Tuning a minibinder against an IraD/Gp25-like domain-containing protein

The starting design is a helical minibinder of 92 residues that rests its first and third helices against the target, an IraD/Gp25-like domain-containing protein.

Target sequence: MSFDLALERGDIKIRSNGSVNIVTGNAKLRQDIIKILLTELGDNKFHPKYGSYIGALQIGYHADNKLVSLDLENSARKAVRNLMSLQRSQSRKQTLTPGELIIDIVNISVSRDDVDPRLYNIFVSVLTQELTEVRDNITVRIA

Starting binder: DIYDFMEKLVKLAQILIKSKDKNSKEFKKIIKEFRKYFYKFVKFVKKDSSISKKTKKNYKKFLKRMFKMLAKNGLKDGDFTLPKKVRKYIDQ

Predicted structure:
């Protein structure tokens, strides 16, 4: 059985009784997607292809905002495809449940924030082995 | 591998659901392709002795959910011309 520590705003979520929350199924998948999108390529020494180029786009990028959106979308798509590949390898060892396994990418889109033009919202929607749609988004700052 | 079959089945199912003409040559071609990958999926699961009982159950649940989704969109078992033994596998 696969699990992870629950995160809230990038931090481990601790209950009022001092215990630590654990996520499984679809909630764990949401965290797995967020983690791979926010991890820099090469930071995981055991899996150097784990992560995305999103961090590189955040530093010193001055391109047209349509080009930024396209680069963010391509980076997110590649990261999710790499997550799918990793999951399929892990599933052969029976460490993942059907609610965690991505079968298909439904949609990936990027939009610029209505208020802060440096913020971009990356929306990801995937379909699991349970045929449930898991949706999530992150906001990143460019330049 | 098994996840390639699952992905292909889902993609074909989505095409079938979106189809506006269920009597067209293209629709019938997609039905034929769906049956092909469905048989490959079932054959793979039955032949692989390393697959746990729990994992086989999860693969069967995947198929049941997929046919439920197809039925919800007007595509019944008869549209796929599935042999009796294949239907039996889904219903288990």
């Amino acid at each position: 059985m696969s699990f992870d520590l629950a995160l809230e705003r990038g931090d481990i979520k601790i209950r009022s009784n001092g215990s630590v929350n654990i996520v499984t199924g679809n909630a764990k998948l949401r965290q797995d997607i967020i983690k791979i999108l926010l991890t820099e390529l090469g930071d995981n020494k055991f899996h150097p292809k784990y992560g995305s180029y999103i961090g590189a786009l955040q530093i010193g990028y001055h391109a047209d905002n349509k080009l930024v959106s396209l680069d963010l979308e391509n980076s997110a798509r590649k990261a999710v495809r790499n997550l799918m590949s990793l999951q399929r390898s892990q599933s052969r060892k029976q460490t993942l449940t059907p609610g965690e396994l991505i079968i298909d990418i439904v949609n990936i889109s990027v939009s610029r924030d209505d208020v802060d033009p440096r913020l971009y919202n990356i929306f990801v929607s995937v379909l699991t082995q349970e045929l449930t749609e898991v949706r999530d988004n992150i906001t990143v700052r460019i330049a | 591998d098994i996840y390639d079959f699952m992905e292909k089945l889902v993609k074909l199912a989505q095409i079938l659901i979106k189809s506006k003409d269920k009597n067209s040559k293209e629709f019938k071609k997609i039905i034929k392709e769906f049956r092909k990958y469905f048989y490959k999926f079932v054959k793979f699961v039955k032949k692989d002795s390393s697959i746990s009982k729990k994992t086989k159950k999860n693969y069967k649940k995947f198929l049941k959910r997929m046919f439920k989704m197809l039925a919800k969109n007007g595509l019944k078992d008869g549209d796929f011309t599935l042999p009796k033994k294949v239907r039996k596998y889904i219903d288990q």

At the binder's N-terminal end, Asp1 forms a salt bridge with target Arg92. Its first helix runs past target Arg88, Ser91, Leu101, Ile103 and Asp104, while its third meets target Pro98 and the stretch from Gln129 to Leu131. All structures and binding changes here come from a computational model, not from measurement. Each candidate is made from the incumbent, the best design so far, and compared with it. Mutations are always in the binder, and the residues they touch belong to the target.

Q: Binder Met6 lies against target Ile103 and Gln129, and Glu7 pairs with Arg88 while sitting near the like-charged Asp104. What do M6F and E7M mean for target engagement?

A: Probably much weaker engagement. The model finds no reliable placement for this candidate. A rigid ring may crowd position 6, and methionine cannot keep the salt bridge, but either could be responsible.

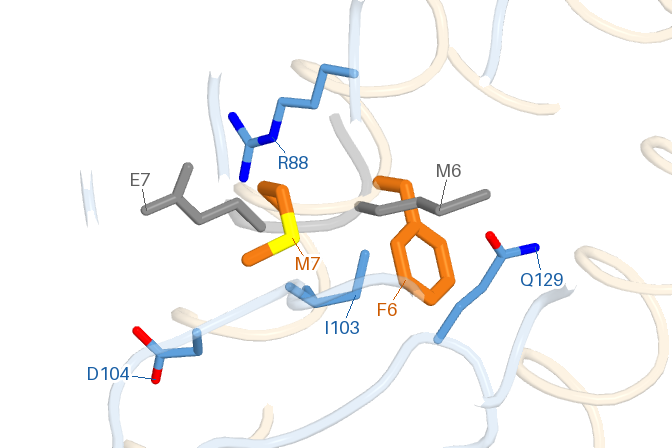
E7M and M6F laid onto the incumbent's pose near target Arg88, Ile103, Asp104 and Gln129, with old side chains gray, new ones orange and target residues blue. Dashes in these pictures mark polar contacts in a single prediction; the text follows the consensus of the predictions, so the two can differ.

Q: Binder Phe62 rests against target Gln129 and Leu131, and Glu7 pairs with Arg88. Do E7D and F62R do anything to binding at all?

A: Yes, they are predicted to weaken it greatly, leaving no dependable pose. Aspartate may be too short for Arg88, and arginine brings charge to a partly greasy patch.

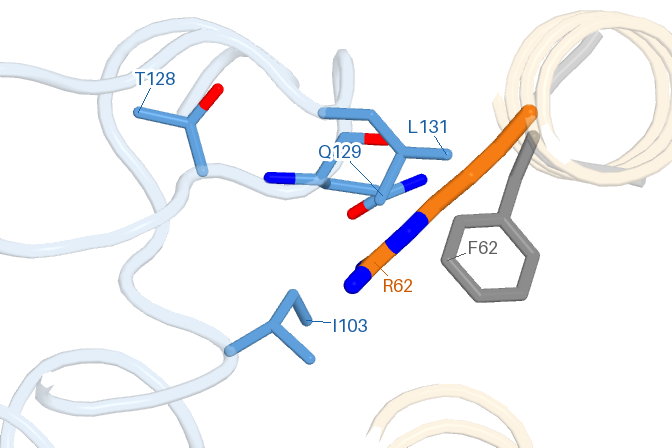
F62R laid onto the incumbent's pose near target Gln129 and Leu131.

Q: Binder Lys11 forms a salt bridge with target Asp104, and Ser50 makes no lasting contact. Would swapping the incumbent for the K11R, S50H candidate improve our hit?

A: No, it is a lateral change in the prediction, and the incumbent stays. Arg11 keeps the bridge but lies near the positive target Arg81, which may offset any benefit. His50 stays clear of the target.

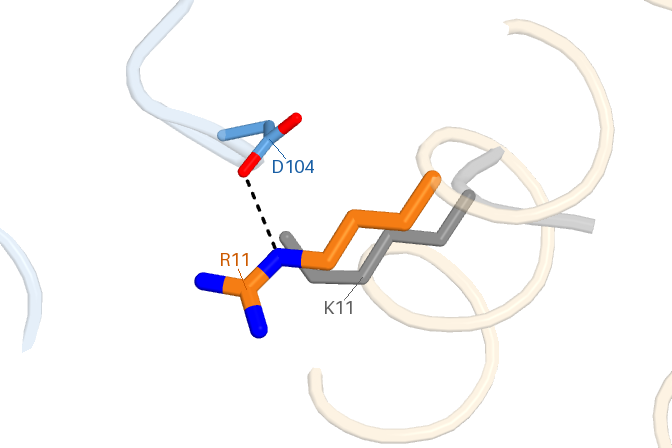
K11R beside target Asp104.

Q: Binder Glu7 pairs with target Arg88, Val10 touches Ile103, and Arg65 lies along Glu130 and Leu131. What is the binding outcome of E7D, V10S and R65K?

A: A large predicted reduction, with no trustworthy pose. All three side chains shrink and serine adds polarity beside Ile103, so the losses may accumulate across both helices.

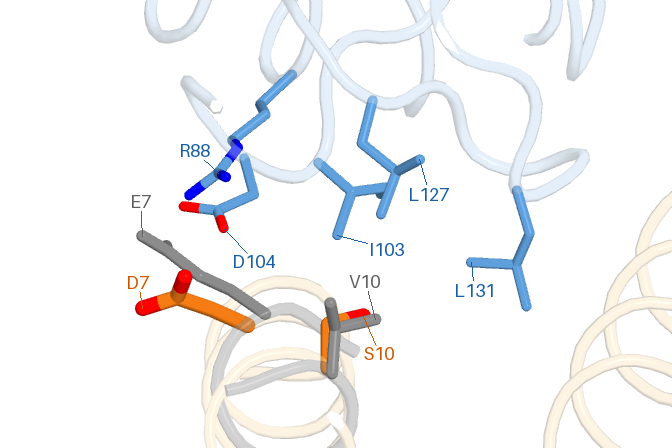
E7D and V10S laid onto the incumbent's pose near target Arg88, Ile103 and Asp104.

Q: Binder Asp4 bridges to target Arg88, and Met66 grazes Leu131. True or false: with D4N and M66W, the candidate binds less well than the incumbent.

A: True, it is predicted to bind far less well and cannot be placed with confidence. Asparagine gives up the charge that suits Arg88, and tryptophan may be too bulky beside Leu131.

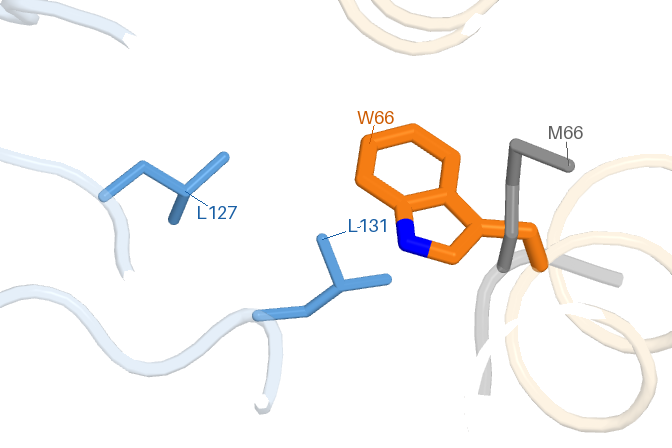
M66W laid onto the incumbent's pose near target Leu127 and Leu131.

Q: Binder Met6 and Phe62 both touch target Gln129, and also reach Ile103 and Leu131 respectively. What follows for engagement from M6L and F62M?

A: Probably much weaker engagement, with no settled pose. Both replacements are hydrophobic, which suggests that shape matters here as well as greasiness.

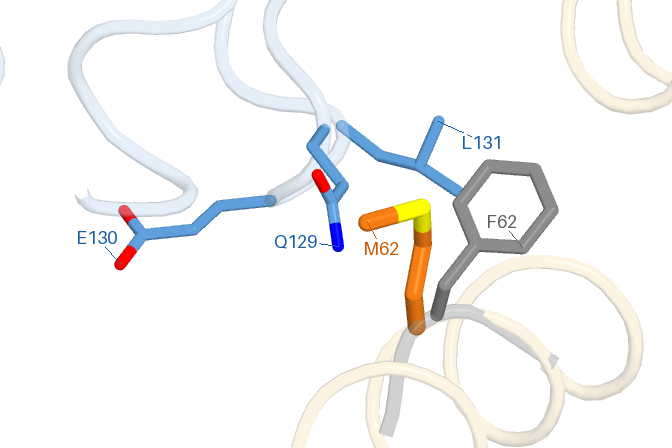
F62M laid onto the incumbent's pose near target Gln129, Glu130 and Leu131.

Q: Binder Glu7 sits between target Arg88 and Asp104, and Val10 leans on Ile103. Do E7Q and V10A affect binding at all?

A: Not really, they are neutral in the model, so neither is kept. Gln7 nestles against Ile103 and Asp104, hydrogen bonding to the former's backbone and to the latter. Ala10 only brushes Ile103 and Leu127. Binder Met66 gains packing with Leu131, while Arg65 loses it and Tyr3 loses packing with Ser91 and Leu101. Gains and losses plausibly cancel.

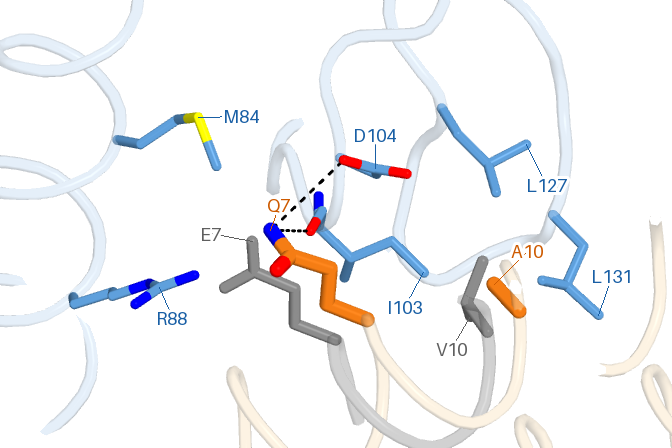
E7Q and V10A near target Arg88, Ile103, Asp104 and Leu127.

Q: Binder Glu7 reaches target Arg88, and Phe62 covers Gln129 and Leu131. Would trading the incumbent for the E7D, F62I candidate improve our hit?

A: No, it is a major predicted setback with no credible pose. Isoleucine may not substitute for a flat ring, although E7D, present in other steep drops, could equally be the cause.

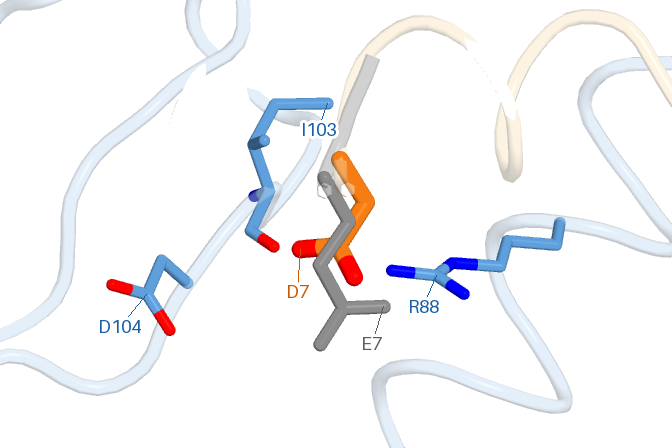
E7D laid onto the incumbent's pose near target Arg88, Ile103 and Asp104.

Q: Binder Tyr3 fits against target Arg88, Ser91 and Leu101, hydrogen bonding to Ser91, while Tyr59 just reaches Gln129. How does binding come out with Y3S and Y59S?

A: Sharply reduced, by prediction, and the placement is uncertain. Serine retains a hydroxyl but no ring, so lost packing surface is a likely reason.

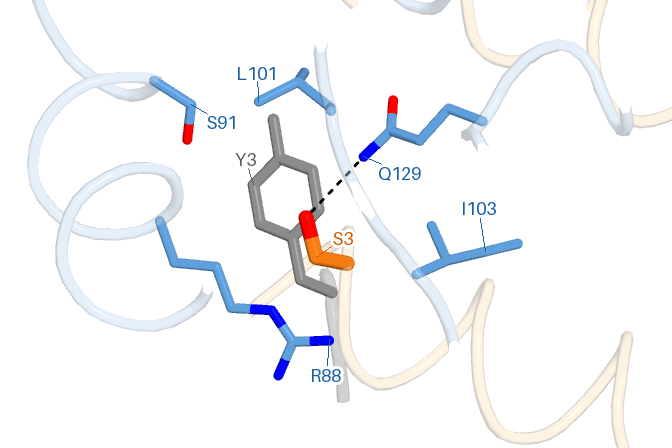
Y3S near target Arg88, Ser91 and Leu101.

Q: Binder Tyr3 has its ring against target Arg88, Ser91 and Leu101, and Asn58 touches Pro98. True or false: with Y3F and N58D, the candidate falls behind the incumbent.

A: False; it is predicted to bind better and becomes the incumbent. Phe3 keeps that packing without the hydrogen bond to Ser91, and Asp58 still touches Pro98. The hydroxyl seems dispensable, but the contacts do not explain the gain or show which mutation earns it.

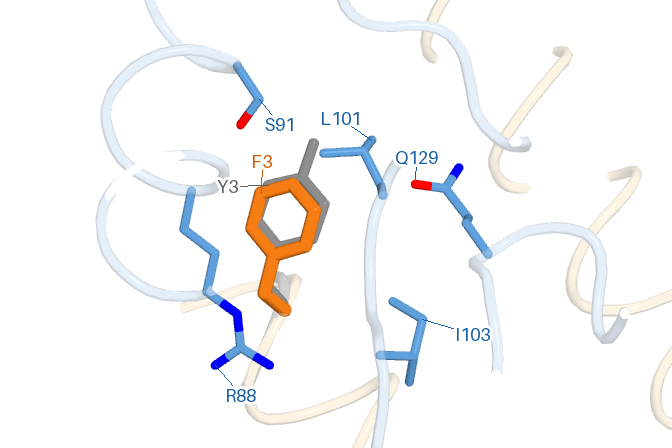
Y3F near target Arg88, Ser91 and Leu101.

Q: Binder Phe3 meets target Arg88, Ser91 and Leu101, and Phe62 meets Gln129 and Leu131. What should F3L and F62M do to engagement?

A: Probably weaken it greatly; no convincing pose emerges. Each helix loses an aromatic ring, and these aliphatic replacements may not cover the same surface.

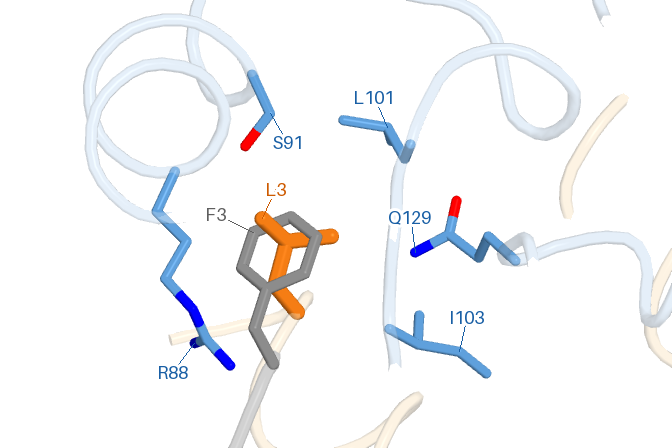
F3L near target Arg88, Ser91 and Leu101.

Q: Binder Glu7 lies between target Arg88 and Asp104, Lys60 is off the interface, and Met66 skims Leu131. Do E7Q, K60R and M66L change binding at all?

A: Yes, they strengthen it in the model, and all three join the incumbent. Gln7 hydrogen bonds to the Ile103 backbone and lies against Asp104, Leu66 settles onto Leu131, and Arg60 makes no lasting contact. Relief of the repulsion with Asp104 and snugger hydrophobic packing may both help, despite the lost bridge to Arg88.

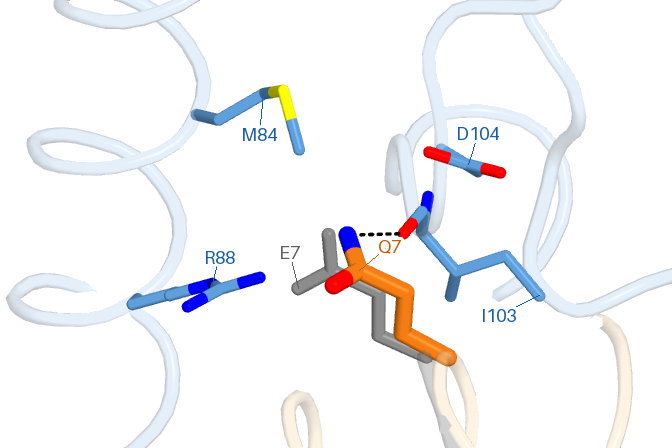
E7Q near target Arg88, Ile103 and Asp104.

Q: Binder Phe3 rests by target Arg88 and Leu101, Asp4 bridges to Arg88, and Leu66 touches Leu131. Would switching to the F3L, D4L, L66K candidate improve our hit?

A: No, the prediction is a severe setback with no reliable pose. Losing a ring, losing a salt bridge and placing charge beside a leucine could each contribute.

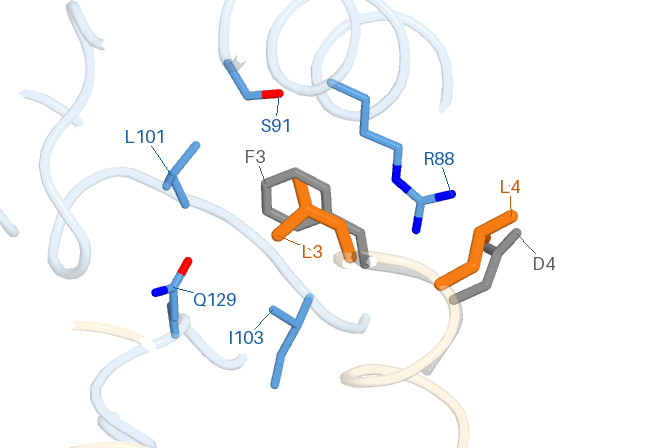
F3L and D4L laid onto the incumbent's pose near target Arg88, Ser91 and Leu101.

Q: Binder Asp4 pairs with target Arg88, and Tyr59 now lies firmly against Gln129. What is the binding outcome of D4W and Y59M?

A: A large predicted reduction. Trp4 finds no stable partner, and Met59 only grazes Gln129. Binder Gln7 gains a hydrogen bond to Arg88 but loses its packing with Asp104. That new bond apparently cannot make up for the missing salt bridge and ring.

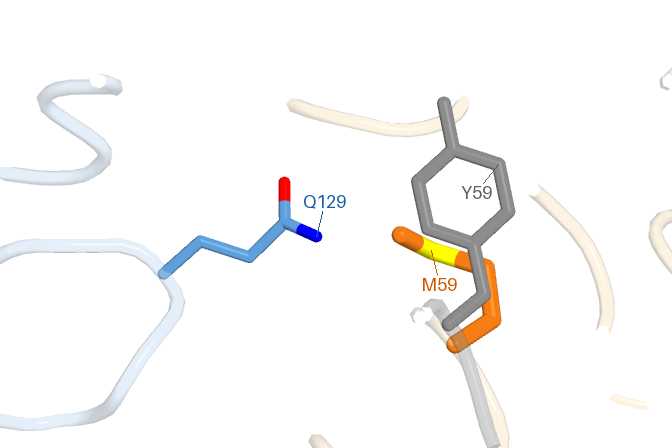
Y59M beside target Gln129.

Q: Binder Lys11 bridges to target Asp104, and Lys85, in the fourth helix, has no lasting target contact. True or false: with K11R and K85E, the candidate binds less well than the incumbent.

A: False; it is expected to bind better and takes over as incumbent. Arg11 keeps the bridge, this time without the close approach to Arg81, and Glu85 stays off the target. K11R was earlier part of a neutral candidate, so the gain may depend on the changed background or on an indirect effect of K85E.

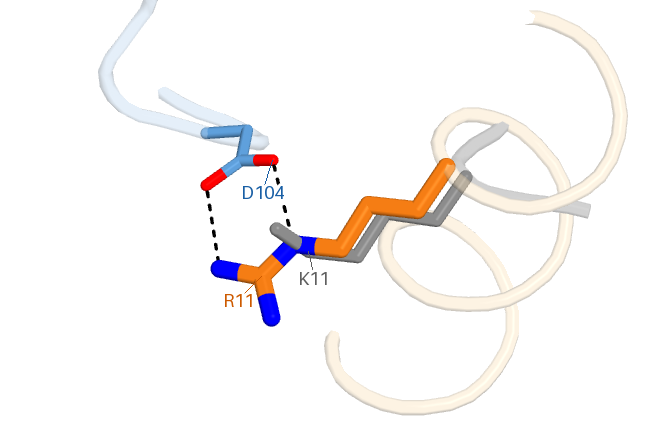
K11R with target Asp104.

Q: Binder Phe3 touches target Arg88 and Leu101, and Phe62 touches Gln129 and Leu131. What consequence do F3M and F62A have for engagement?

A: Probably much weaker engagement. Met3 keeps its neighbors and adds Gln129, while Ala62 touches Glu130 instead of its former partners. Binder Ile2 gains a backbone hydrogen bond to Gln129, Met6 moves from Ile103 to Leu131, Gln7 trades packing with Asp104 for a hydrogen bond to Arg88, and Arg11 loses its salt bridge. The rings may be what holds the helices in register.

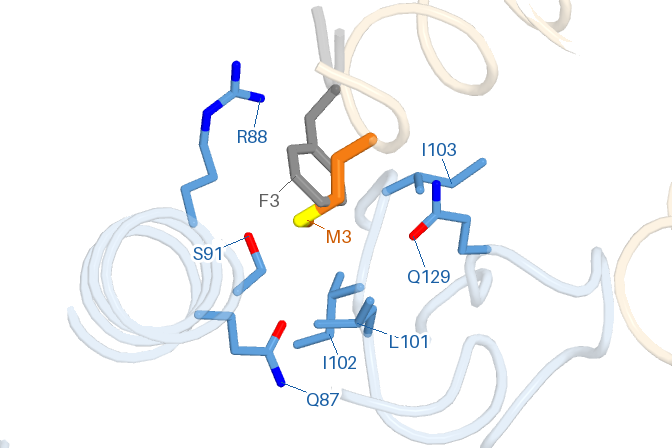
F3M near target Arg88, Leu101 and Gln129.

Q: Binder Phe3 spans target Arg88 and Leu101, and Asp58 sits against Pro98. Do F3V and D58L matter to binding at all?

A: Yes, they weaken it in the model, though less drastically than the other losses. Val3 keeps Arg88 but loses Leu101, Leu58 still meets Pro98, and binder Tyr59 slips off Gln129. Valine is probably too short to span the site.

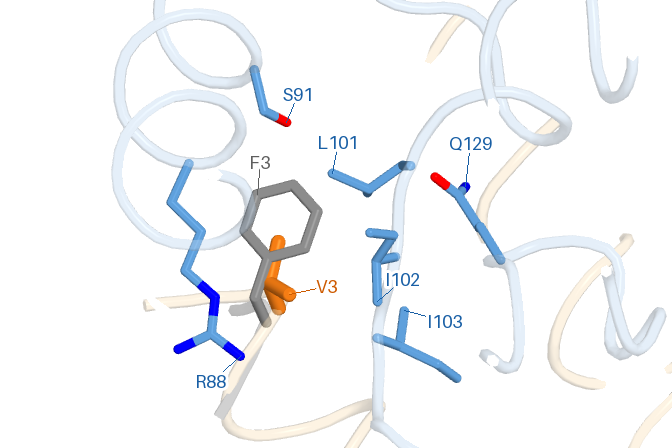
F3V near target Arg88 and Leu101.

Q: Binder Arg11 bridges to target Asp104, and Leu66 rests against Leu131. Would replacing the incumbent with the R11N, L66D candidate improve our hit?

A: No, it is a large computed setback, without a dependable pose. Asparagine cannot form the salt bridge, and aspartate is likely a poor neighbor for leucine.

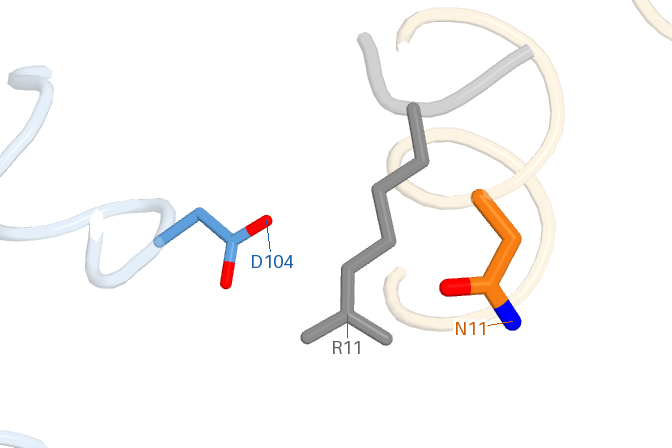
R11N laid onto the incumbent's pose near target Asp104.

The best design overall carries Y3F, E7Q, K11R, N58D, K60R, M66L and K85E. It is predicted to bind far better than the start, with a confidently modelled interface.

Final binder: DIFDFMQKLVRLAQILIKSKDKNSKEFKKIIKEFRKYFYKFVKFVKKDSSISKKTKKDYRKFLKRLFKMLAKNGLKDGDFTLPKEVRKYIDQ

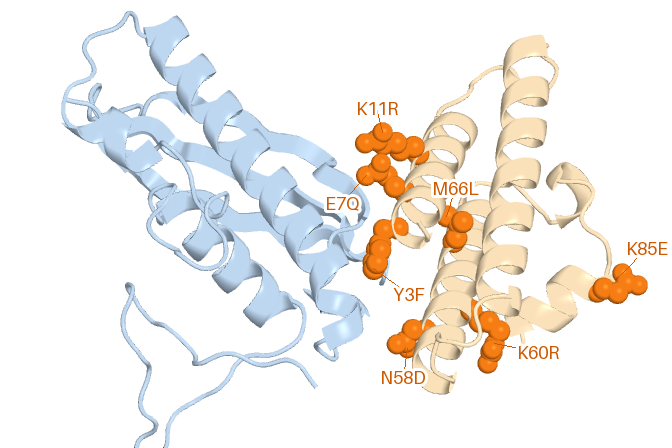
The whole final complex, with the target pale blue, the binder pale orange and side chains that differ from the start as orange spheres.

What does this target want? Every candidate combines mutations, so individual preferences are inferences. On the binder's first helix, the predictions favor phenylalanine at 3 against target Arg88 and Leu101, aspartate at 4 for Arg88, and methionine at 6 against Ile103 and Gln129. They favor neutral glutamine at 7, hydrogen bonding to the Ile103 backbone and Asp104, and a long positive side chain at 11 for Asp104.

On the third helix, they favor aspartate at 58 beside target Pro98, tyrosine at 59 and phenylalanine at 62 around Gln129, arginine at 65 along Glu130 and Leu131, and leucine at 66 against Leu131. They disfavor giving up the rings at 3, 59 or 62, even for other hydrophobic residues, removing the charges at 4 or 11, shortening position 7 to aspartate, and putting a charged or very bulky residue at 66.